# Reading an Antibody Interface on a STAC3-like SH3 Target

The target is SH3 and cysteine-rich domain-containing protein 3-like, from the jawed vertebrates (Gnathostomata); the sequence used may be one domain of it.

Target sequence: GPQCSSPPPLFRQGKIGEKIGYFPPNFIIRVRAGERVHKVTRSFVGNREIGQITLKKDQIVVQKGEEVNGYVKVYTGRKVGLFPVGFLQEI

The binder is an antibody Fv, a heavy-chain variable domain paired with a light-chain variable domain. Residues are numbered sequentially along each chain.

Starting design, heavy chain and light chain: VH: DVQLVESGGGLVQPGGSRKLSCSASGFTFDYHAMHWVRQAPEKGLEWVAYIENTRSRKYYADTVKGRFTISRDDPKNTLFLQMTSLRSEDTAMYYCVREEYGAAGSKLDFWGQGTTLTVSS VL: DIVMTQATSSVPVTPGESVSISCRSSKSLRFEFGINMLYWFLQRPGQSPQLLIYRAYVRASGVPDRFSGSGSGTAFTLTISRLEAEDVGVYYCMQTLKYPYTFGAGTKLELK

Backbone model:
């Protein structure tokens, strides 16, 4: 699974209740009840004019809401934007 | 060159089963979600099914839910539609369709030539 | 399900004229950032459908600029200026806001 990649994600949290984030140890991402956590599996340069976010492979994000038109809204602890659902893997 | 080639159609009796295949080439198959869209003779287009590139999510039109299963074999660049309990209203040309991910946000950007399924006694 | 309605089933046309094709949805197709999840396809006789317009007004790659899309919310229009004989076929609108994705019934352009 994603944990066998370098560097592995720290571990899965955030499936129920508020949880701390999984980015580098110095970063904390809060996860609310029912929110899903993903690892980025492919880097993507977003088009900011239509609300897309640029992320790199192996970043951890929290899904906000449901997929629409192949994209989901994701939160990185600092930024929010639309990202291709197919370039995410739930952890 | 992007290519999508459907196969496996033909004549089937009502209540029967059939598996359609779509062979993909010219692009990185496992980066794309895929769809099946069908068109009954002299009728309009009907979206049938969707499979995410990760295979985590599948969606179906209500008219086929419970009878059709979409699947994919990414190492072989192949999309499938397993059909069971076929009815005469399933008679149609079945198209394999690619979903494009990208900054443009387009969908259903490339269509195969189709394979015809005829369900008739 | 979101119902897509193309009220006109067939339009006889002459090369060189401008033609408009209407499409309405049972629910607003507007999404965040002012984006409308409405697509247009052309199916020429004997061919597979071809994507023409996505997000209501953006032309797909290789589509001539005589094709333009407009509208928002629940009402959309595809306009073909200086129609050419190769533009005959059936035009379909489709929404991608919610599953199941749904098409209009199609509007056929055919030479007089």
């Amino acid at each position: 699974g994603p944990q066998c990649s370098s560097p592995p994600p720290l571990f899965r949290q955030g499936k129920i209740g508020e949880k701390i984030g999984y980015f580098p140890p110095n970063f904390i991402i809060r996860v609310r009840a029912g929110e899903r956590v993903h690892k980025v599996t492919r880097s993507f340069v977003g088009n900011r004019e239509i609300g897309q976010i640029t992320l790199k492979k192996d970043q951890i994000v929290v899904q906000k809401g449901e997929e629409v038109n192949g994209y989901v809204k994701v939160y990185t602890g600092r930024k929010v934007g639309l990202f291709p659902v197919g370039f995410l893997q739930e952890i | 060159d992007v290519q999508l080639v459907e196969s496996g159609g033909g004549l089937v009796q009502p209540g029967g089963s059939r598996k359609l295949s779509c062979s993909a080439s010219g692009f990185t198959f496992d980066y794309h979600a895929m769809h099946w869209v069908r068109q009954a003779p002299e009728k309009g287009l009907e979206w049938v099914a969707y499979i995410e590139n990760t295979r985590s999510r599948k969606y179906y039109a209500d008219t086929v839910k419970g009878r059709f299963t979409i699947s994919r074999d990414d190492p072989k660049n192949t999309l499938f539609l397993q059909m069971t309990s076929l009815r005469s209203e399933d008679t149609a040309m079945y198209y394999c369709v690619r979903e494009e991910y990208g900054a443009a946000g387009s969908k259903l950007d490339f269509w195969g030539q189709g394979t015809t399924l005829t369900v008739s006694s | 399900d979101i119902v897509m309605t193309q009220a006109t089933s067939s339009v006889p046309v002459t090369p060189g004229e401008s033609v408009s094709i209407s499409c309405r949805s049972s629910k607003s197709l507007r999404f965040e950032f002012g984006i409308n999840m409405l697509y247009w396809f052309l199916q020429r006789p004997g061919q597979s459908p071809q994507l023409l317009i996505y997000r209501a007004y953006v032309r797909a790659s290789g589509v001539p600029d005589r094709f333009s899309g407009s509208g928002s919310g629940t009402a959309f229009t595809l306009t073909i200026s200086r129609l050419e004989a190769e533009d005959v076929g059936v035009y379909y609108c489709m929404q991608t806001l919610k599953y199941p994705y749904t098409f209009g019934a199609g509007t056929k352009l055919e030479l007089k």

All structures and binding effects described here are model predictions, not laboratory results.

In the starting model, both chains meet the target through their CDRs, the variable loops that form the binding surface. On the heavy-chain side, Tyr31 lies against target Arg42, Glu52 and Asn53 sit by target Val85 and Gly86, and Tyr101 reaches across target Gly70, Pro84, Gly86 and Phe87. On the light-chain side, Phe31, Phe33 and Ile35 cover a largely greasy patch that includes target Ile50, Val68 and Leu82. Around them are polar contacts: Glu32 with target Lys73, Tyr39 and Thr96 with target Asn69, and Tyr99 with target Glu67.

Each mutant below is compared with the incumbent, the best design so far. A change is carried forward only if its mutant takes over that place.

## 1. Light-chain Tyr99Asp

This mutant carries light-chain Tyr99Asp, in CDR-L3. Its predicted affinity is lower, so the starting design remains the incumbent. Tyr99 hydrogen-bonds to target Glu67 and lies against it; the model gives no trustworthy placement for Asp99. A likely reason is charge: aspartate would bring a second negative group towards Glu67 while giving up the aromatic ring.

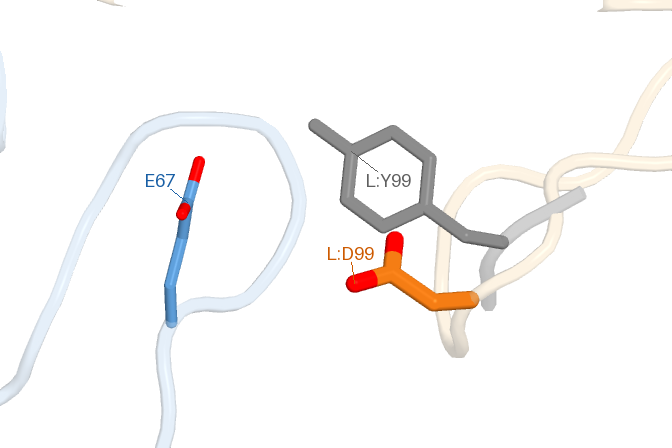
Light-chain Tyr99Asp beside target Glu67, with the old side chain in gray, the new one in orange and the target residue in blue. In every panel, a dashed line is a polar contact in that particular model; the text counts only contacts that most of the models share.

## 2. Heavy-chain Gly105Val

The change here is heavy-chain Gly105Val, in CDR-H3. It is expected to hurt binding badly, and the incumbent stays. Gly105 only grazes target Asn69 and Tyr71, and Val105 cannot be placed reliably. Valine adds bulk where glycine has no side chain, which may disturb the loop, though the contacts do not show how.

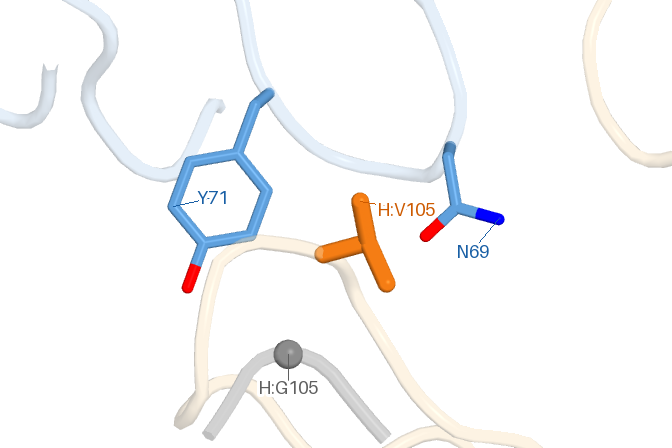
Heavy-chain Gly105Val, shown with target Asn69 and Tyr71.

## 3. Light-chain Tyr39Ile/Tyr101Ile

Two tyrosines become isoleucine together: Tyr39 in CDR-L1 and Tyr101 in CDR-L3. By the score, this mutant is far inferior to the incumbent, which is kept. Tyr39 hydrogen-bonds to target Asn69, while Tyr101 has only slight contact with target Glu67 and Asn69. Neither isoleucine has a dependable modelled position. Isoleucine's side chain cannot hydrogen-bond, so losing the Tyr39 bond may contribute, but the pair does not reveal how the harm is shared.

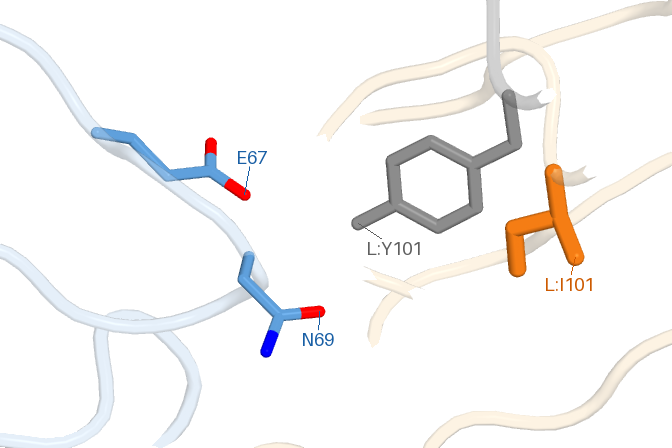
Light-chain Tyr101Ile near target Glu67 and Asn69.

## 4. Light-chain Met37Leu

Light-chain Met37Leu lies in CDR-L1. The predicted effect is positive, and this mutant becomes the incumbent, carrying Leu37 forward. Met37 touches target Val68 and Asn69; Leu37 keeps only the Asn69 contact. Both side chains are nonpolar, and the contact list, being shorter, does not explain the gain.

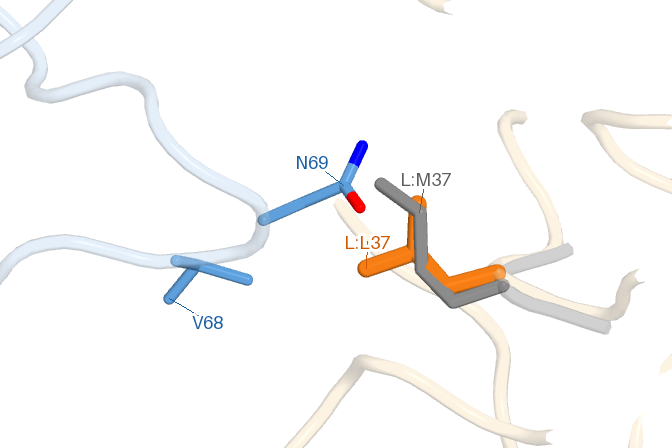
Light-chain Met37Leu with target Val68 and Asn69.

## 5. Light-chain Glu32Pro

Next comes light-chain Glu32Pro, also in CDR-L1. Computed binding goes down sharply, leaving the incumbent in place. Glu32 forms a salt bridge with target Lys73, whereas the model offers no reliable position for Pro32. Proline carries no charge to pair with the lysine, which probably accounts for at least part of the loss.

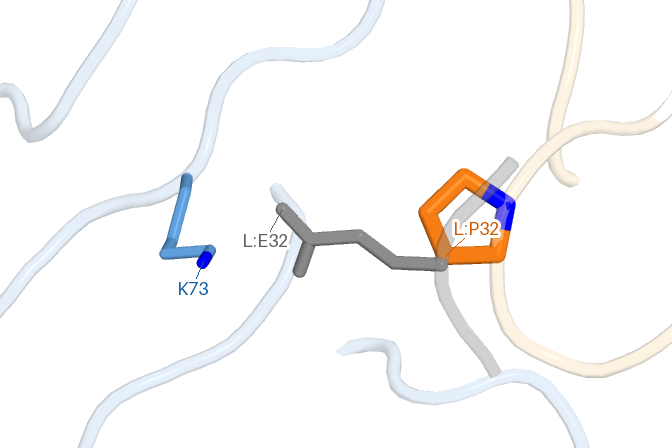
Light-chain Glu32Pro facing target Lys73.

## 6. Heavy-chain Arg57Lys

In CDR-H2, heavy-chain Arg57Lys exchanges one positive side chain for another. The mutant is expected to bind much more weakly, and the incumbent holds. Arg57 sits close to target Arg36, a pairing of like charges that looks unfavorable on paper. Lys57 has no dependable placement. Since the charge is unchanged, charge alone cannot explain the drop, and the contacts give no clear answer.

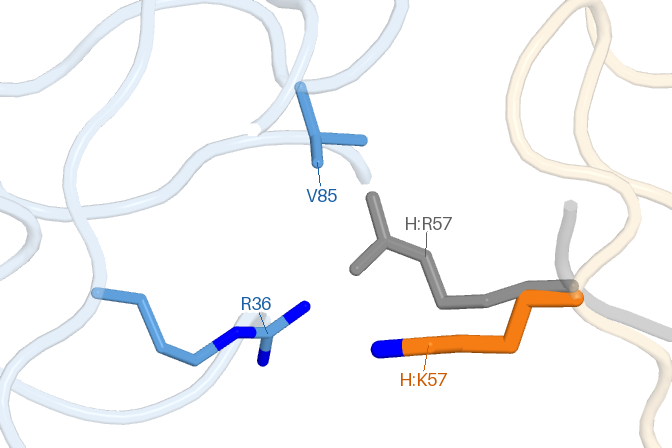
Heavy-chain Arg57Lys near target Arg36 and Val85.

## 7. Light-chain Phe33Leu/Leu97Phe

This mutant combines light-chain Phe33Leu, in CDR-L1, with Leu97Phe, in CDR-L3. The predicted effect is strongly negative, so neither change is kept. Phe33 lies against target Ile50, Gly51 and Leu82; Leu97 only skims target Val68. Neither replacement is placed with confidence. Leucine is smaller than phenylalanine and lacks its ring, so the greasy patch may be less well covered, but Leu97Phe could be equally to blame.

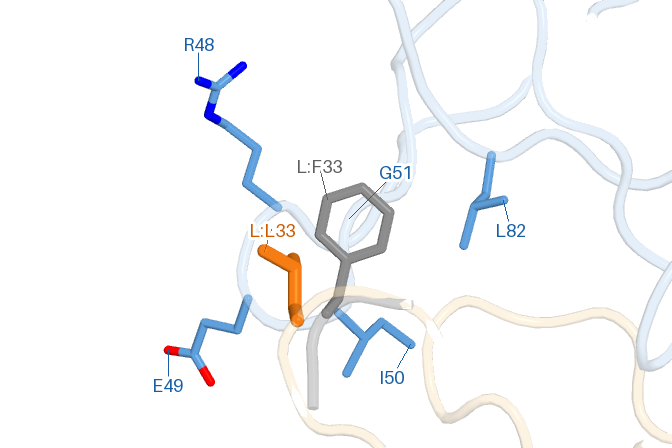
Light-chain Phe33Leu among target Arg48, Glu49, Ile50, Gly51 and Leu82.

## 8. Heavy-chain Tyr50Thr/Ala103Ile

Heavy-chain Tyr50Thr, in CDR-H2, is joined here by Ala103Ile, in CDR-H3. Predicted affinity is much lower, and the incumbent survives. Tyr50 makes only marginal contact with target Val85, while the backbone of Ala103 hydrogen-bonds to target Asn47. The model is unsure where both new residues go. Isoleucine is bulkier than alanine and could disturb its loop, yet the two effects cannot be separated.

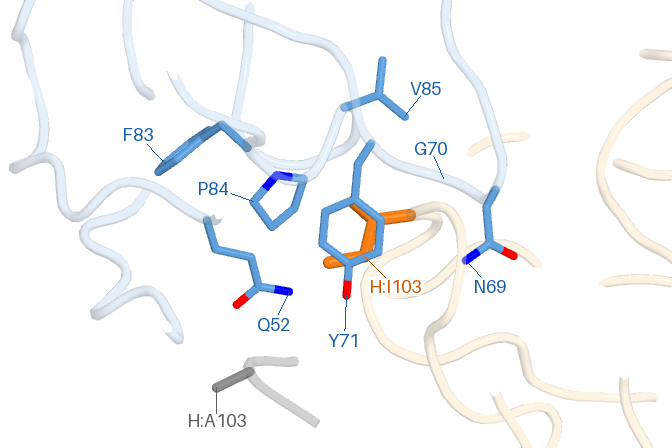
Heavy-chain Ala103Ile, with the mutant laid onto the earlier design's pose, near target Gln52, Asn69, Gly70, Tyr71, Phe83, Pro84 and Val85.

## 9. Light-chain Leu37Pro

Light-chain Leu37Pro returns to the CDR-L1 position that now holds leucine. The score puts it level with the incumbent, so Leu37 stays. Proline, like leucine, rests against target Asn69, and heavy-chain Ser106 gains a contact with target Tyr71. Nothing in these contacts clearly favors either residue.

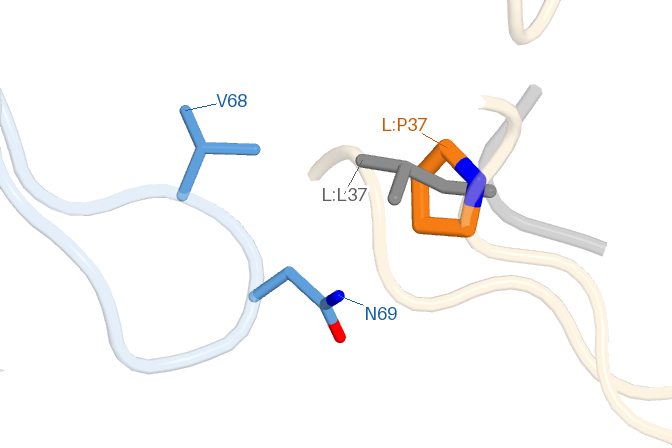
Light-chain Leu37Pro with target Val68 and Asn69.

## 10. Heavy-chain Tyr101Phe with light-chain Thr96Ser

One change falls on each chain: heavy-chain Tyr101Phe in CDR-H3 and light-chain Thr96Ser in CDR-L3. This mutant is inferior by the score and is not adopted. Tyr101 spans target Gly70, Pro84, Val85, Gly86 and Phe87, but Phe101 keeps only Gly70 and Pro84. Ser96 retains the hydrogen bond to target Asn69. A new salt bridge between heavy-chain Asp30 and target Arg42 does not rescue the prediction. The reduced reach of residue 101 is a plausible cause, although Thr96Ser is not ruled out.

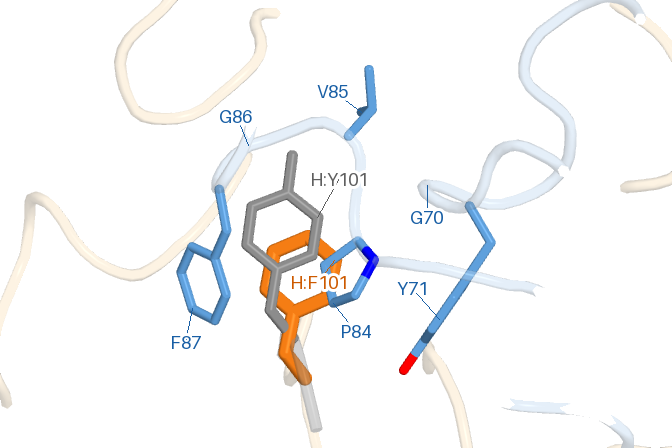
Heavy-chain Tyr101Phe across target Gly70, Tyr71, Pro84, Val85, Gly86 and Phe87.

## 11. Heavy-chain Glu52Leu

Heavy-chain Glu52Leu replaces an acid in CDR-H2 with a nonpolar side chain. It is superior by the score and becomes the incumbent, with Leu52 joining Leu37. Glu52 rests on target Val85; Leu52 touches both Val85 and Gly86. Leucine is probably the better match because Val85 is greasy and offers nothing to pair with a negative charge. Elsewhere the picture is mixed: heavy-chain Arg57 reaches Val85 and Lys107 bonds to the backbone of target Asn69, while Tyr101 loses Val85 and Gly86, and Gly102 loses a backbone hydrogen bond to target Gln52.

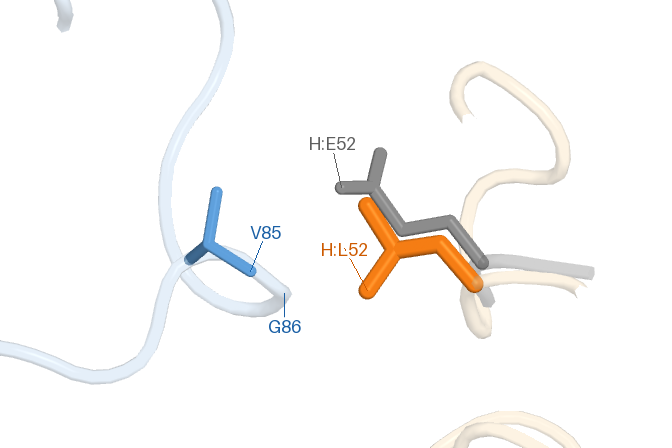
Heavy-chain Glu52Leu against target Val85 and Gly86.

## 12. Heavy-chain Ser106Ala

In CDR-H3, heavy-chain Ser106Ala removes a hydroxyl group. Computed binding goes down, so serine is retained. Ser106 has no lasting contact with the target in the incumbent model, and Ala106 merely brushes target Asn69. The larger shifts are nearby: heavy-chain Lys107 loses its hold on Asn69, while Arg57 gains a salt bridge with target Glu67. The lost Lys107 contacts may matter, but the mixed changes do not settle the cause.

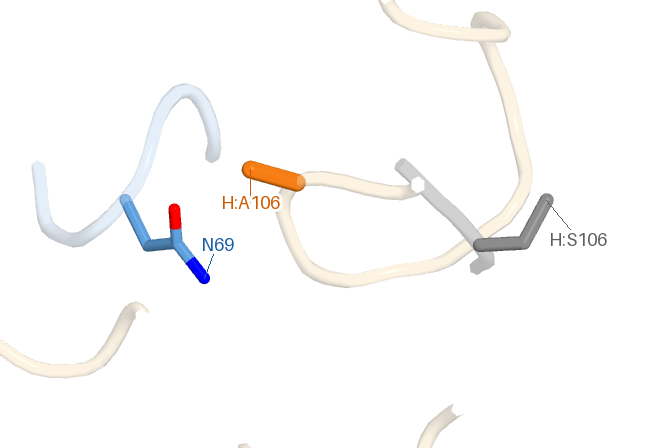
Heavy-chain Ser106Ala near target Asn69, with the old binder laid onto the new pose.

## 13. Heavy-chain Gly102Thr

Heavy-chain Gly102Thr adds a small polar side chain in CDR-H3. The predicted effect is neutral, and the incumbent remains. Gly102 uses its backbone to hydrogen-bond to target Tyr71; Thr102 does the same and adds a backbone bond to target Gln52. Tyr101 and Ser106 also gain contact with Tyr71, but Lys107 lets go of target Asn69. Because the bonds at 102 come from the backbone, they can survive a change of side chain, which fits the even result.

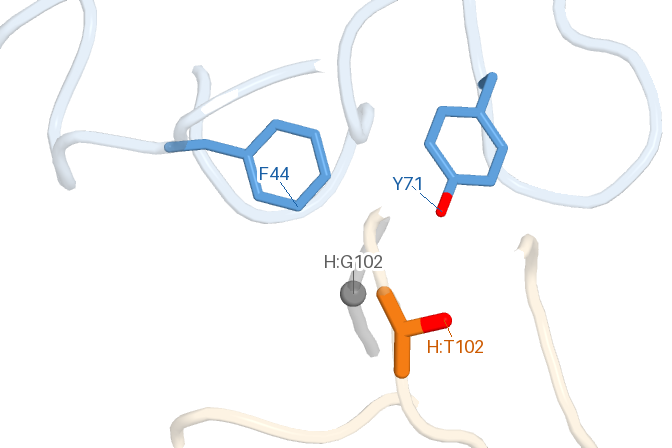
Heavy-chain Gly102Thr with target Phe44 and Tyr71.

## 14. Heavy-chain Tyr101Phe/Gly105Phe

Two CDR-H3 positions become phenylalanine: heavy-chain Tyr101 and Gly105. The mutant is expected to bind less well than the incumbent, and neither change is kept. Tyr101 contacts target Arg42 and Phe87 in this model; Phe101 gives up Arg42 but meets Gly70, Pro84 and Phe87. Phe105 gains target Ile50, Tyr71 and Leu82, where Gly105 had only glancing contacts. More greasy contact therefore does not bring a better prediction. The loss of tyrosine's hydroxyl may play a part, but the pair leaves that open.

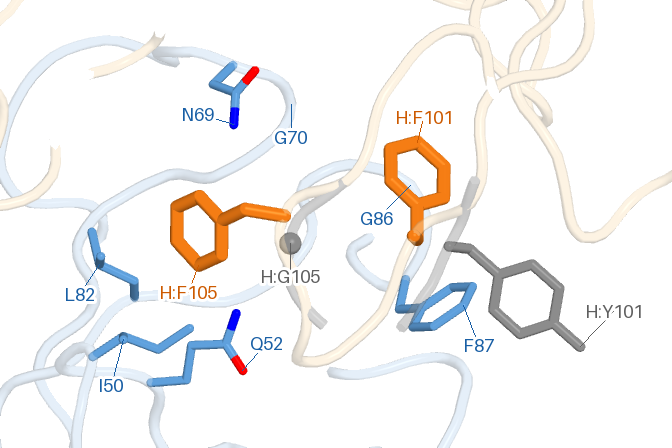
Heavy-chain Tyr101Phe/Gly105Phe around target Ile50, Gln52, Asn69, Gly70, Leu82, Gly86 and Phe87.

## 15. Light-chain Leu37Met

Light-chain Leu37Met puts the original CDR-L1 residue back, now alongside heavy-chain Leu52. Predicted affinity is lower, and Leu37 stays. Both side chains lie against target Asn69, so the direct contact does not separate them. Around them, heavy-chain Lys107 loses Asn69 and light-chain Tyr99 no longer lies against target Glu67, despite a new salt bridge from heavy-chain Arg57 to Glu67. Those losses may contribute.

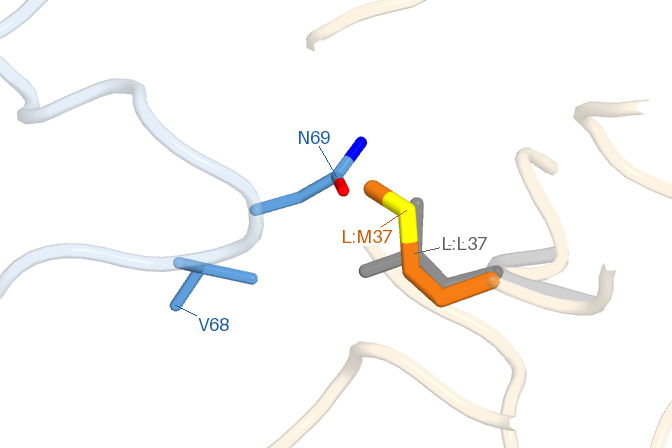
Light-chain Leu37Met with target Val68 and Asn69.

## 16. Heavy-chain Thr54Lys/Ala103Asn

Heavy-chain Thr54Lys, in CDR-H2, is paired with Ala103Asn, in CDR-H3. The predicted effect is positive, and both changes enter the new incumbent. Thr54 barely meets target Gly86, and Lys54 has no stable contact at all. At 103, the backbone hydrogen bond moves from target Gln52 to target Asn47. Tyr31 gains target Phe87 and Tyr101 gains target Tyr71, but Asn53 loses Gly86, and Glu99 now sits near the like-charged Glu67. These trades do not explain the gain, and neither change can claim it alone.

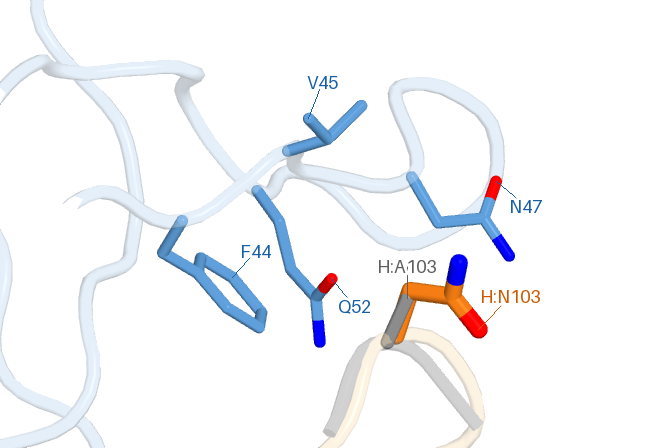
Heavy-chain Ala103Asn with target Phe44, Val45, Asn47 and Gln52.

## 17. Heavy-chain Gly102Thr

Heavy-chain Gly102Thr appears again, this time alongside Lys54 and Asn103. The score hardly separates it from the incumbent, so glycine stays. Both residues make backbone hydrogen bonds to target Gln52 and Tyr71. Gly105 gains a backbone bond to Tyr71, while Tyr101 loses its contact there. As before, the preserved backbone bonds offer a reasonable explanation for the tie.

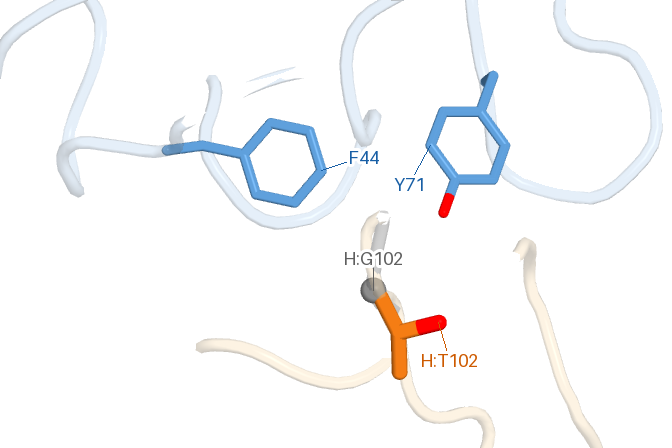
Heavy-chain Gly102Thr with target Phe44 and Tyr71.

## The final design

The overall best is the incumbent with light-chain Met37Leu and heavy-chain Glu52Leu, Thr54Lys and Ala103Asn. Its predicted binding is far better than that of the starting design, and its interface is modelled with confidence.

Final design, heavy chain and light chain: VH: DVQLVESGGGLVQPGGSRKLSCSASGFTFDYHAMHWVRQAPEKGLEWVAYILNKRSRKYYADTVKGRFTISRDDPKNTLFLQMTSLRSEDTAMYYCVREEYGNAGSKLDFWGQGTTLTVSS VL: DIVMTQATSSVPVTPGESVSISCRSSKSLRFEFGINLLYWFLQRPGQSPQLLIYRAYVRASGVPDRFSGSGSGTAFTLTISRLEAEDVGVYYCMQTLKYPYTFGAGTKLELK

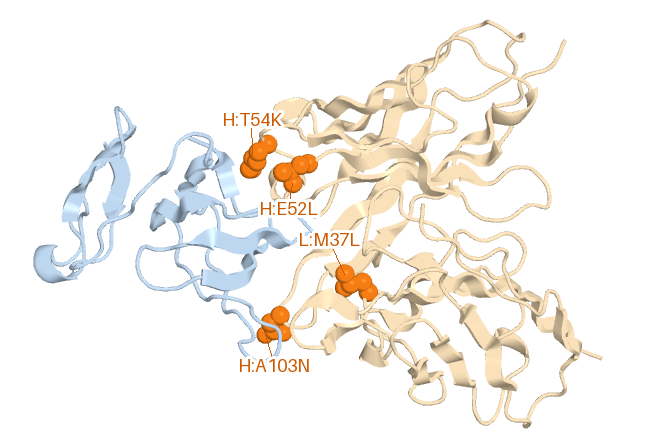
The whole final complex, with the target in pale blue, the binder in pale orange and the side chains that differ from the start as orange spheres.

## What this target wants from a binder

The predictions favor nonpolar side chains over the target's greasy surface. At heavy-chain 52, leucine suits Val85 better than glutamate does. Light-chain Phe33 covers Ile50 and Gly51; replacing it looks risky, though it was changed only together with Leu97. Light-chain 37 favors leucine over methionine in two backgrounds, with proline about equal.

Polar positions need the right partner. Light-chain Glu32 supplies the negative charge for Lys73, and proline there is strongly disfavored. Light-chain Tyr99 suits Glu67, where an added acid is best avoided. Light-chain Tyr39 bonds to Asn69, but its importance is not isolated.

In CDR-H3, tyrosine at 101 is the safer choice: both phenylalanine mutants score worse, though each carries a second change. Gly105 is best left alone, since valine is strongly disfavored and phenylalanine fares worse in a pair. Serine is preferred to alanine at 106, while 102 accepts glycine or threonine. Heavy-chain Arg57 should not be swapped for lysine, even though the reason is unclear. Lys54 and Asn103 are best kept together until each is examined alone.

The broader lesson is to match charge and polarity locally, and not to equate more contacts with better predicted binding.